# Nanobody design against a PadR family regulator

The target is a PadR family transcriptional regulator from unclassified Candidatus Bathyarchaeota.

Target sequence, possibly a single domain of the protein: MLSDDCDIGDDLRRRLYRAFLDVFLLRLIDEEPRWGYRLMEILRDRYGLRVGPPVLYPLLSSLERRGMVEGFDVHVGGRRRKVYQLTSRGRAYMRRFREVVREALDL

Starting nanobody, numbered sequentially along the chain: DVQLVESGGGLVQPGGSLRLSCAASESTFSRYIMAWYRQGPGEQRELVAVIVNKDETDYADSVKGRFTISRDNAKNMVYLLMSNLRPEDTAVYYCNRLKEGPWGQGTQVTVSS

The two are predicted to dock like this:
Amino acid sequence: MLSDDCDIGDDLRRRLYRAFLDVFLLRLIDEEPRWGYRLMEILRDRYGLRVGPPVLYPLLSSLERRGMVEGFDVHVGGRRRKVYQLTSRGRAYMRRFREVVREALDL
Amino acid sequence: DVQLVESGGGLVQPGGSLRLSCAASESTFSRYIMAWYRQGPGEQRELVAVIVNKDETDYADSVKGRFTISRDNAKNMVYLLMSNLRPEDTAVYYCNRLKEGPWGQGTQVTVSS
Repeated sequence: MLSDDCDIGDDLRRRLYRAFLDVFLLRLIDEEPRWGYRLMEILRDRYGLRVGPPVLYPLLSSLERRGMVEGFDVHVGGRRRKVYQLTSRGRAYMRRFREVVREALDL
Repeated sequence: DVQLVESGGGLVQPGGSLRLSCAASESTFSRYIMAWYRQGPGEQRELVAVIVNKDETDYADSVKGRFTISRDNAKNMVYLLMSNLRPEDTAVYYCNRLKEGPWGQGTQVTVSS
């Protein structure tokens, strides 16, 4: 008897998040500027995604090269950490994604 | 364009306290990562404290435990509360968005007996 352990909504949600991980990263950064390591925690806690540094940081670098986010190397206390802030281009990309999904699903 | 005006500096004895203020002119202030920097004579400007959002801050090891960065987004203000000041803290202090430039005039802090 499977009740809450096999949630179809959770499966669909995880598949969506994996397919569009870059968009969901942009959503998190759009809420507020964030440290890179914080993004991993939020992905795990909010979306159930275990995304480590070898996947996350190349993706963030790609978003930065494409002008969707600005990354800042912050060297404080002998530690180098990167923080991310959304650009106007990144906000526009997210609006376009929303339009594309709406069209695809006849919403 | 954001205009940033630093104030609150002065001459203080070792062990003393000062509160620096940074006033911003732009109403979208809360969207920016803000920071305090300092530059001593003949030195490079160094990052002292950063406030990523209302709740997330970080500090240079040399000031950790003595300095506190905060922000009031309703007033478009960023603050640096400096406690237990040392002669090594003598510098011109600047606030800015984490993105470089343009810089304001800064506010001088001098710690000497």

All structures and changes in binding described here come from computer prediction, and none is a laboratory measurement.

## CDR2 and the surface around target Trp35

Trial 1 makes the CDR2 mutation Tyr59→Trp, and predicted binding is essentially unchanged. Binder Tyr59 only grazes target Val76 and Gly77, and the tryptophan finds no lasting contact. A larger ring presumably adds little where there is so little surface for it to cover. The starting design remains the parent sequence.

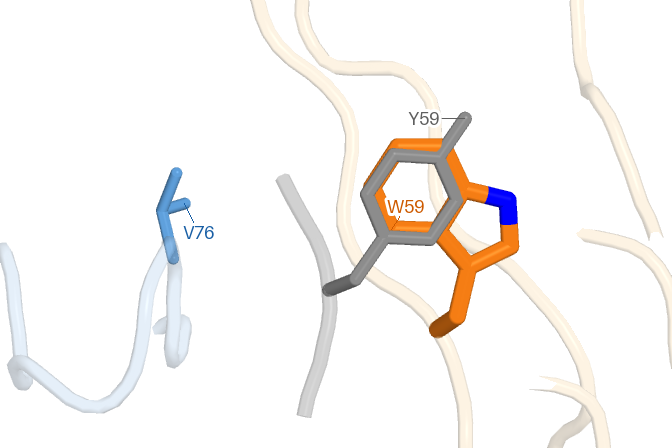
Binder Tyr59→Trp near target Val76, with the old side chain in gray, the new one in orange and target residues in blue. These views use one predicted model apiece and draw its polar contacts as dashes; the text goes by what most predictions agree on, which may be fewer bonds.

Trial 2, Val52→Arg + Tyr59→Ile, is computed to be unfavorable. In the parent sequence, binder Val52 rests against target Pro33, Arg34, Trp35 and Val83. The variant cannot be placed on the target with confidence, so its contacts are unknown. A long, charged side chain may fit poorly on this largely nonpolar patch beside a target arginine, although Ile59 could also contribute.

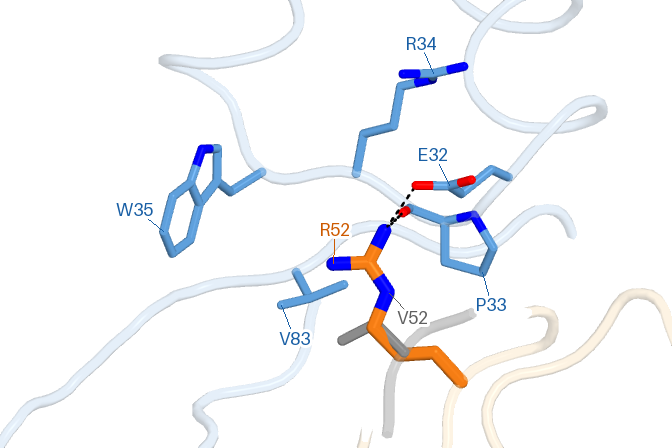
Binder Val52→Arg with target Glu32, Pro33, Arg34, Trp35 and Val83.

Trial 3 introduces Val52→Pro, which is predicted to stabilize the complex greatly. The proline keeps the valine's packing against target Pro33, Trp35 and Val83 and gives up the contact with Arg34, so added contacts do not explain the gain. Proline is compact and restricts the backbone, and it may hold CDR2 in a shape that suits this patch. This variant becomes the parent sequence.

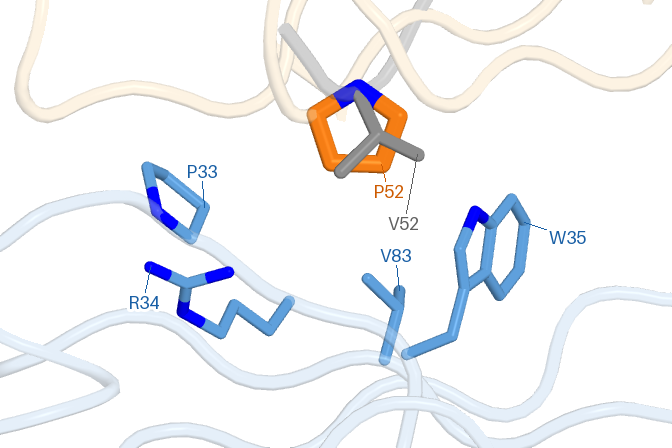
Binder Val52→Pro with target Pro33, Arg34, Trp35 and Val83.

## CDR1 and the CDR2 contact with target Arg38

In trial 4, Ser30→Ile + Arg31→Tyr comes out behind in the prediction. Binder position 30 in CDR1 only brushes target Pro33, whichever residue it holds. Binder Arg31 packs against target Arg91 despite their like charges, whereas the tyrosine merely skims Asp30, Pro33, Gln85 and Arg91 of the target. Losing that packing may be the cost, but the two mutations are not separated. Removing an apparent charge clash does not guarantee a better prediction.

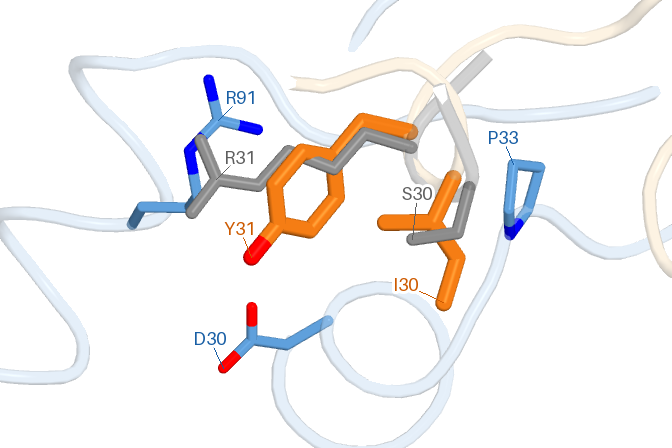
Binder Ser30→Ile + Arg31→Tyr with target Asp30, Pro33 and Arg91.

Trial 5 shortens a CDR2 acid with Glu56→Asp and leaves predicted binding about where it was. Binder Glu56 lies against target Arg38 and forms a salt bridge with it. Aspartate preserves the bridge while packing on target Trp35 instead. Either acid seems able to reach the arginine, and the parent sequence keeps Glu56.

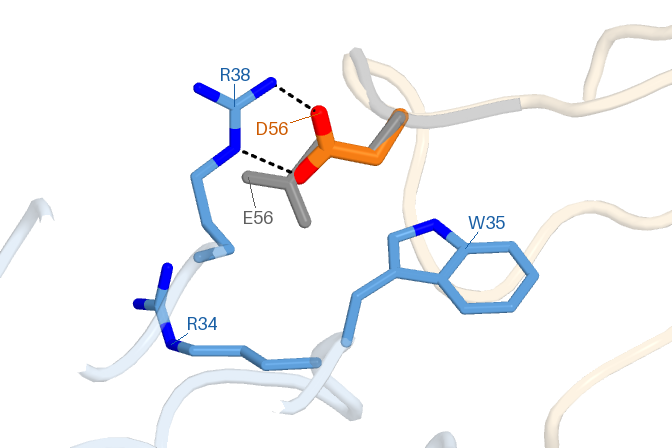
Binder Glu56→Asp with target Arg34, Trp35 and Arg38.

With Tyr32→Ile + Glu56→Leu, trial 6 is expected to give a much weaker binder. Binder position 32 has only glancing contact with target Pro33 and Gln85 before and after. Leu56 packs on target Trp35, Val74 and Val76, but cannot form the salt bridge to Arg38. Elsewhere, binder Val50 and Asp58 lose their packing on target Trp35, and binder Arg31 comes away from target Arg91. The new hydrophobic contacts probably fail to repay these losses, though Ile32 may share responsibility.

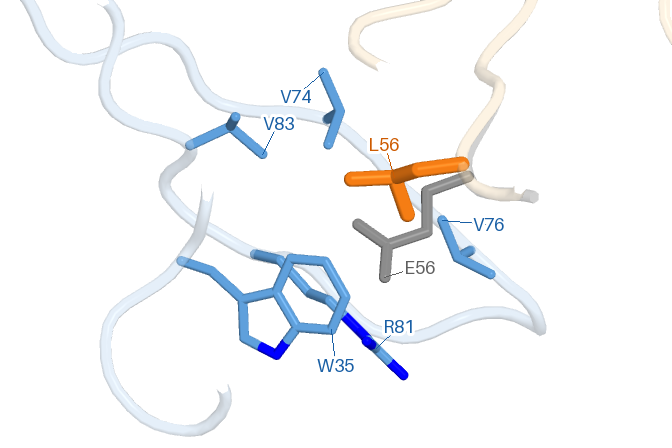
Binder Glu56→Leu with target Trp35, Val74, Val76, Arg81 and Val83, the old binder being overlaid on the new pose.

Trial 7, Ser30→Lys + Tyr32→Phe, comes out level with the parent sequence in the prediction. Both binder positions stay on the fringe, with 30 grazing target Pro33 and 32 grazing Pro33 and Gln85. The added charge finds no partner, and the missing tyrosine hydroxyl had no hydrogen bond to the target to lose. Neither mutation is kept.

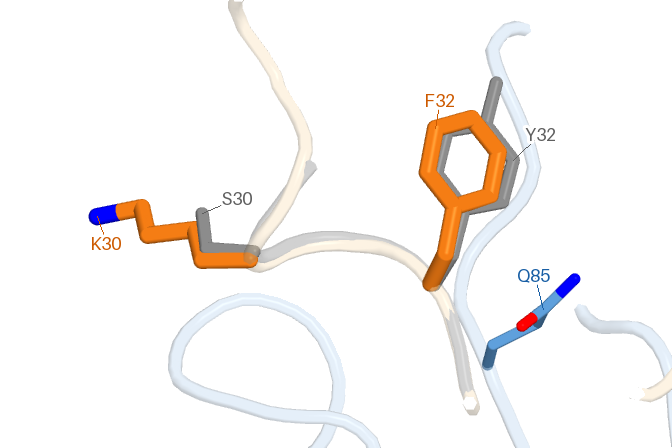
Binder Ser30→Lys + Tyr32→Phe near target Gln85.

Trial 8 combines Ile33→Ala + Glu56→Asp, and predicted binding hardly moves. Binder Ile33 in CDR1 packs against target Pro33, Phe72, Val83 and Gln85. Alanine keeps only the Pro33 packing, along with a backbone hydrogen bond to Gln85 that does not need a large side chain. Binder Asp56 maintains the salt bridge to target Arg38 and packs on it and Trp35.

Meanwhile, binder Leu98 gains contact with target Val83, perhaps compensating for the smaller residue, and binder Asp55 approaches the like-charged target Glu32. The parent sequence stays the same.

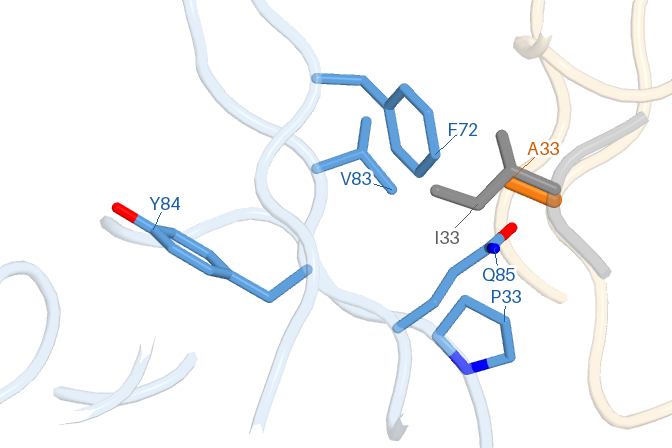
Binder Ile33→Ala with target Pro33, Phe72, Val83, Tyr84 and Gln85.

Trial 9 tests Ser30→Lys alone, which is computed to be neutral and is not retained. Like serine, the lysine scarcely reaches target Pro33. Read alongside trial 7, this suggests that Lys30 and Phe32 each have little effect, rather than opposing effects that cancel.

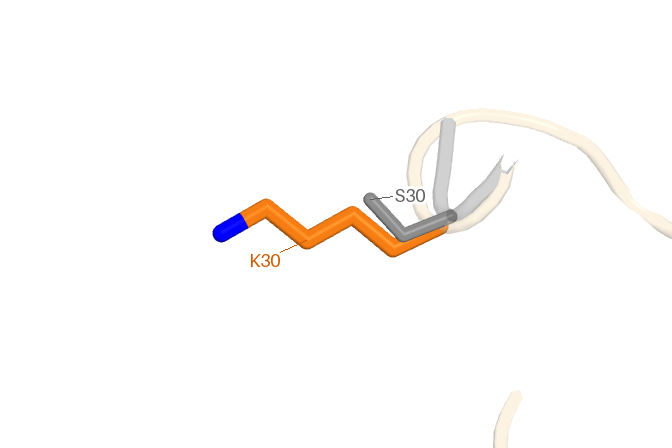
Binder Ser30→Lys, with no target residue near enough to be drawn.

## CDR2 and the target's Gly77 loop

In trial 10, Thr57→Phe + Tyr59→Arg is computed to be favorable. Binder position 57 only grazes target Trp35 with either side chain, and position 59 makes the same backbone-to-backbone hydrogen bond with target Gly77 before and after. Nearby, binder Glu56 gains packing on target Trp35, while binder Asp55 moves close to the like charge of target Glu32.

The contacts at the mutated positions do not explain the gain, and neither mutation can be credited alone. Both join Pro52 in the new parent sequence.

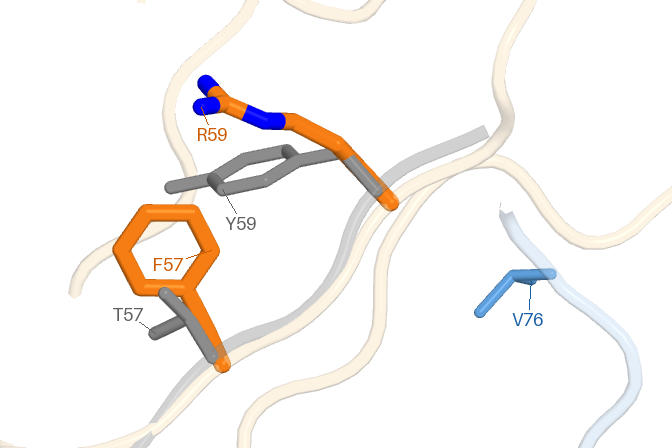
Binder Thr57→Phe + Tyr59→Arg near target Val76.

Trial 11 restores two starting residues with Pro52→Val + Arg59→Tyr and is predicted to destabilize the complex severely. Binder Val52 packs on target Pro33, Arg34 and Trp35 but misses Val83, which the proline reaches. Position 59 keeps its backbone bond to target Gly77. Binder Val50 and Asp58 lose their hold on target Trp35, although binder Arg31 gains a salt bridge to target Asp30 and binder Asp55 leaves target Glu32.

Given trial 3, removing the proline is probably a major cause, with the share of position 59 unresolved.

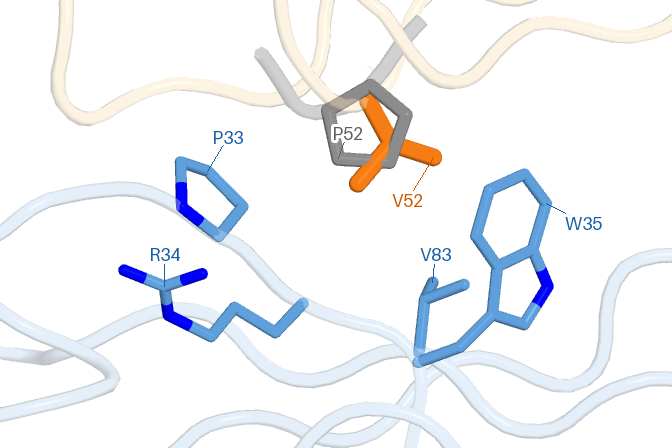
Binder Pro52→Val with target Pro33, Arg34, Trp35 and Val83.

## Contacts along the target's strands and Pro33 loop

Trial 12, Tyr32→Val + Leu98→Pro, falls far behind in the prediction. Binder Leu98 in CDR3 covers Phe72 and Val74 on a target strand, while proline reaches only Phe72. Binder position 32 remains peripheral, and binder Arg31 trades its packing on target Arg91 for a hydrogen bond to the backbone of target Asp30.

Proline may shrink the hydrophobic contact and distort CDR3. Valine could also matter, since both designs with a nonaromatic residue at 32 fare poorly in the predictions, each with a second mutation.

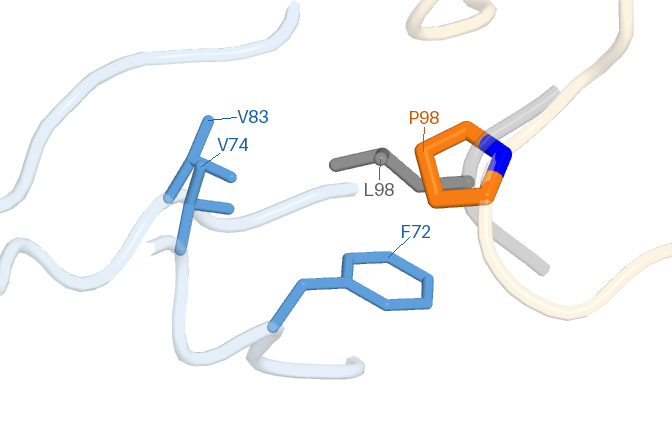
Binder Leu98→Pro with target Phe72, Val74 and Val83.

Trial 13 makes the single CDR2 mutation Val50→Thr, and predicted binding is reduced. Binder Val50 packs on target Trp35, whereas threonine only brushes Val74, and the whole nanobody shifts. Packing is lost between binder Ile33 and target Gln85, binder Leu47 and target Val76, and binder Pro52 and target Pro33. Binder Ser30 gains a hydrogen bond to the backbone of target Glu31, and binder Arg31 packs and forms a salt bridge with target Asp30.

Threonine is close to valine in size, with a hydroxyl in place of a methyl group. The result therefore suggests that this position needs a nonpolar surface.

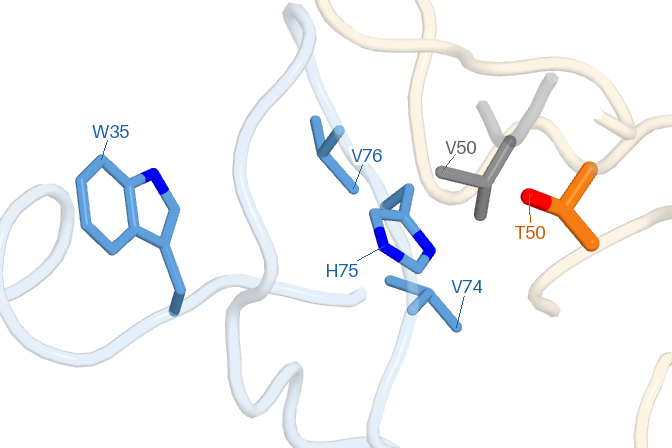
Binder Val50→Thr with target Trp35, Val74, His75 and Val76.

In trial 14, Asn53→Tyr is computed to be strongly unfavorable. Binder Asn53 in CDR2 lies against target Glu32 and hydrogen bonds to the backbone of target Pro33. The tyrosine variant yields no reliable binding arrangement. A small amide can approach a backbone closely, and a bulky ring probably cannot fit there or reproduce the bond.

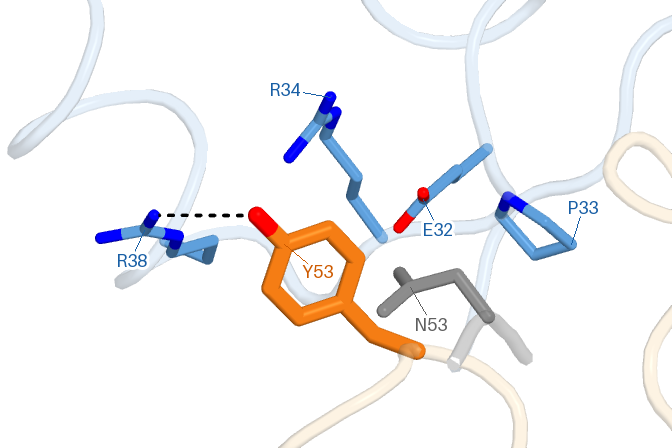
Binder Asn53→Tyr with target Glu32, Pro33, Arg34 and Arg38.

## Charged contacts and neighboring CDR1 packing

Trial 15, Arg31→Ile + Lys99→Tyr, is expected to produce a weaker binder. Binder Ile31 still packs on target Arg91, now without the like charge. In CDR3, Tyr99 retains the lysine's packing on target Phe72 but exchanges a salt bridge with Glu70 for a hydrogen bond to the backbone of Asp73. The backbone bond between binder Arg59 and target Gly77 also disappears. The lost salt bridge is a plausible cause, though an effect of Ile31 cannot be excluded.

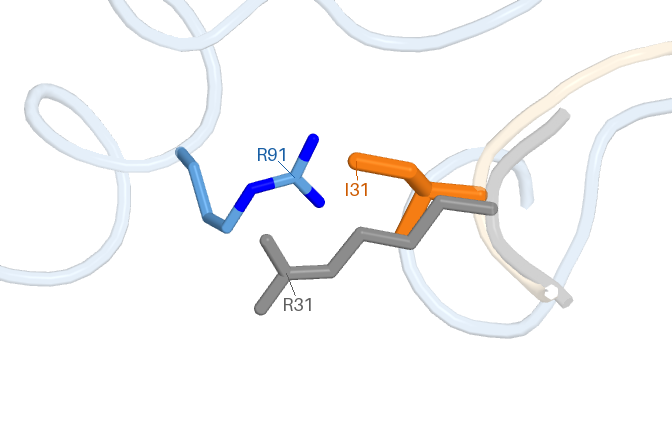
Binder Arg31→Ile beside target Arg91.

Trial 16 applies Ile33→Ala + Glu56→Asp to the current parent sequence, and predicted binding is improved. Binder Ala33 gives up the isoleucine's packing on target Pro33, Phe72, Val83 and Gln85 but keeps the backbone hydrogen bond to Gln85. Binder Asp56 preserves the salt bridge to target Arg38 and the packing on Trp35 and Arg38. Binder Leu98 now reaches target Val83, and framework Leu47 of the binder gains target Val74.

Smaller side chains may let these leucines settle against the target's strands. Yet the same pair is neutral in trial 8, before Phe57 and Arg59 are present, so its predicted benefit appears to depend on the surrounding sequence. Both mutations enter the parent sequence.

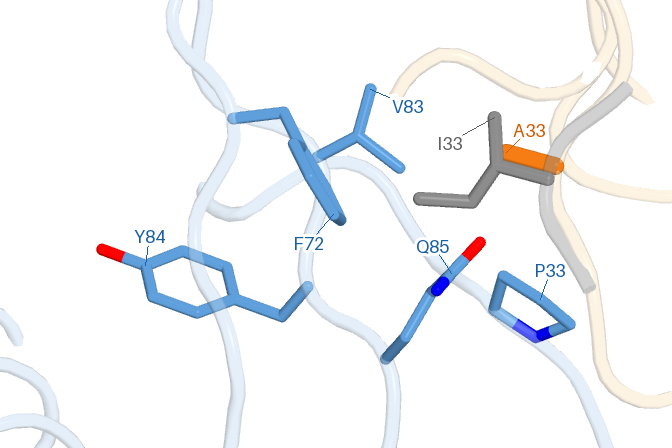
Binder Ile33→Ala with target Pro33, Phe72, Val83, Tyr84 and Gln85.

Trial 17, Arg31→His + Asp56→Leu, is predicted to destabilize the complex greatly. In the parent sequence, binder Arg31 packs on target Arg91, and binder Asp56 pairs with target Arg38 while lying against Trp35. The variant has no dependable placement on the target. As in trial 6, leucine removes the acid facing Arg38, which is a likely cause, but again another mutation accompanies it.

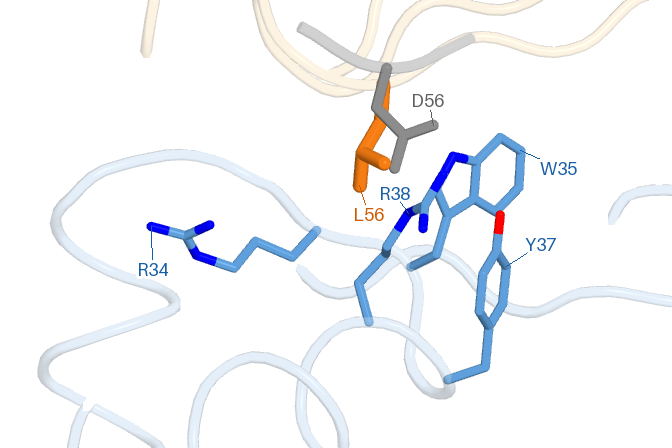
Binder Asp56→Leu with target Arg34, Trp35, Tyr37 and Arg38, the variant being overlaid on the earlier design's pose.

## The complex as a whole

The best design comes from trial 16 and carries Ile33→Ala + Val52→Pro + Glu56→Asp + Thr57→Phe + Tyr59→Arg. It is expected to be a much stronger binder than the starting nanobody, and its interface is modelled with confidence.

Final sequence: DVQLVESGGGLVQPGGSLRLSCAASESTFSRYAMAWYRQGPGEQRELVAVIPNKDDFDRADSVKGRFTISRDNAKNMVYLLMSNLRPEDTAVYYCNRLKEGPWGQGTQVTVSS

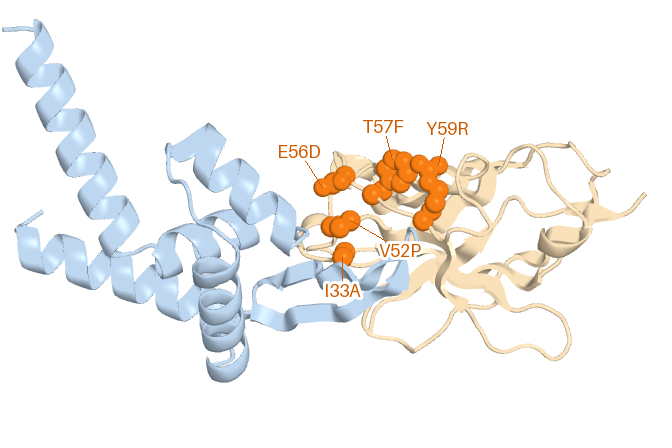
The final complex, with the target in pale blue, the binder in pale orange and side chains that differ from the start as orange spheres.

The predictions favor compact, nonpolar side chains against target Pro33, Trp35 and Val83, with proline at binder position 52 and valine at 50. These two positions and the small polar Asn53, which bonds to the target backbone, have the clearest support from single mutations. Binder Leu47 and Leu98 extend the hydrophobic contact along the target's strands.

Around this core, the predictions favor an acid at binder position 56 for target Arg38 and, less certainly, lysine at 99 for target Glu70. Binder Asp58 also pairs with target Arg81, though it is never varied. Binder positions 33 and 59 hydrogen bond through their backbones to target Gln85 and Gly77. Phe57 with Arg59 is favored as a pair, and Ala33 with Asp56 only on that background.

The substitutions to avoid, according to the predictions, are threonine at binder position 50, tyrosine at 53 and a return to valine at 52. Paired mutations also argue for caution with arginine at 52, leucine at 56, proline at 98, loss of the ring at 32 and replacement of Arg31, despite its position next to a target arginine.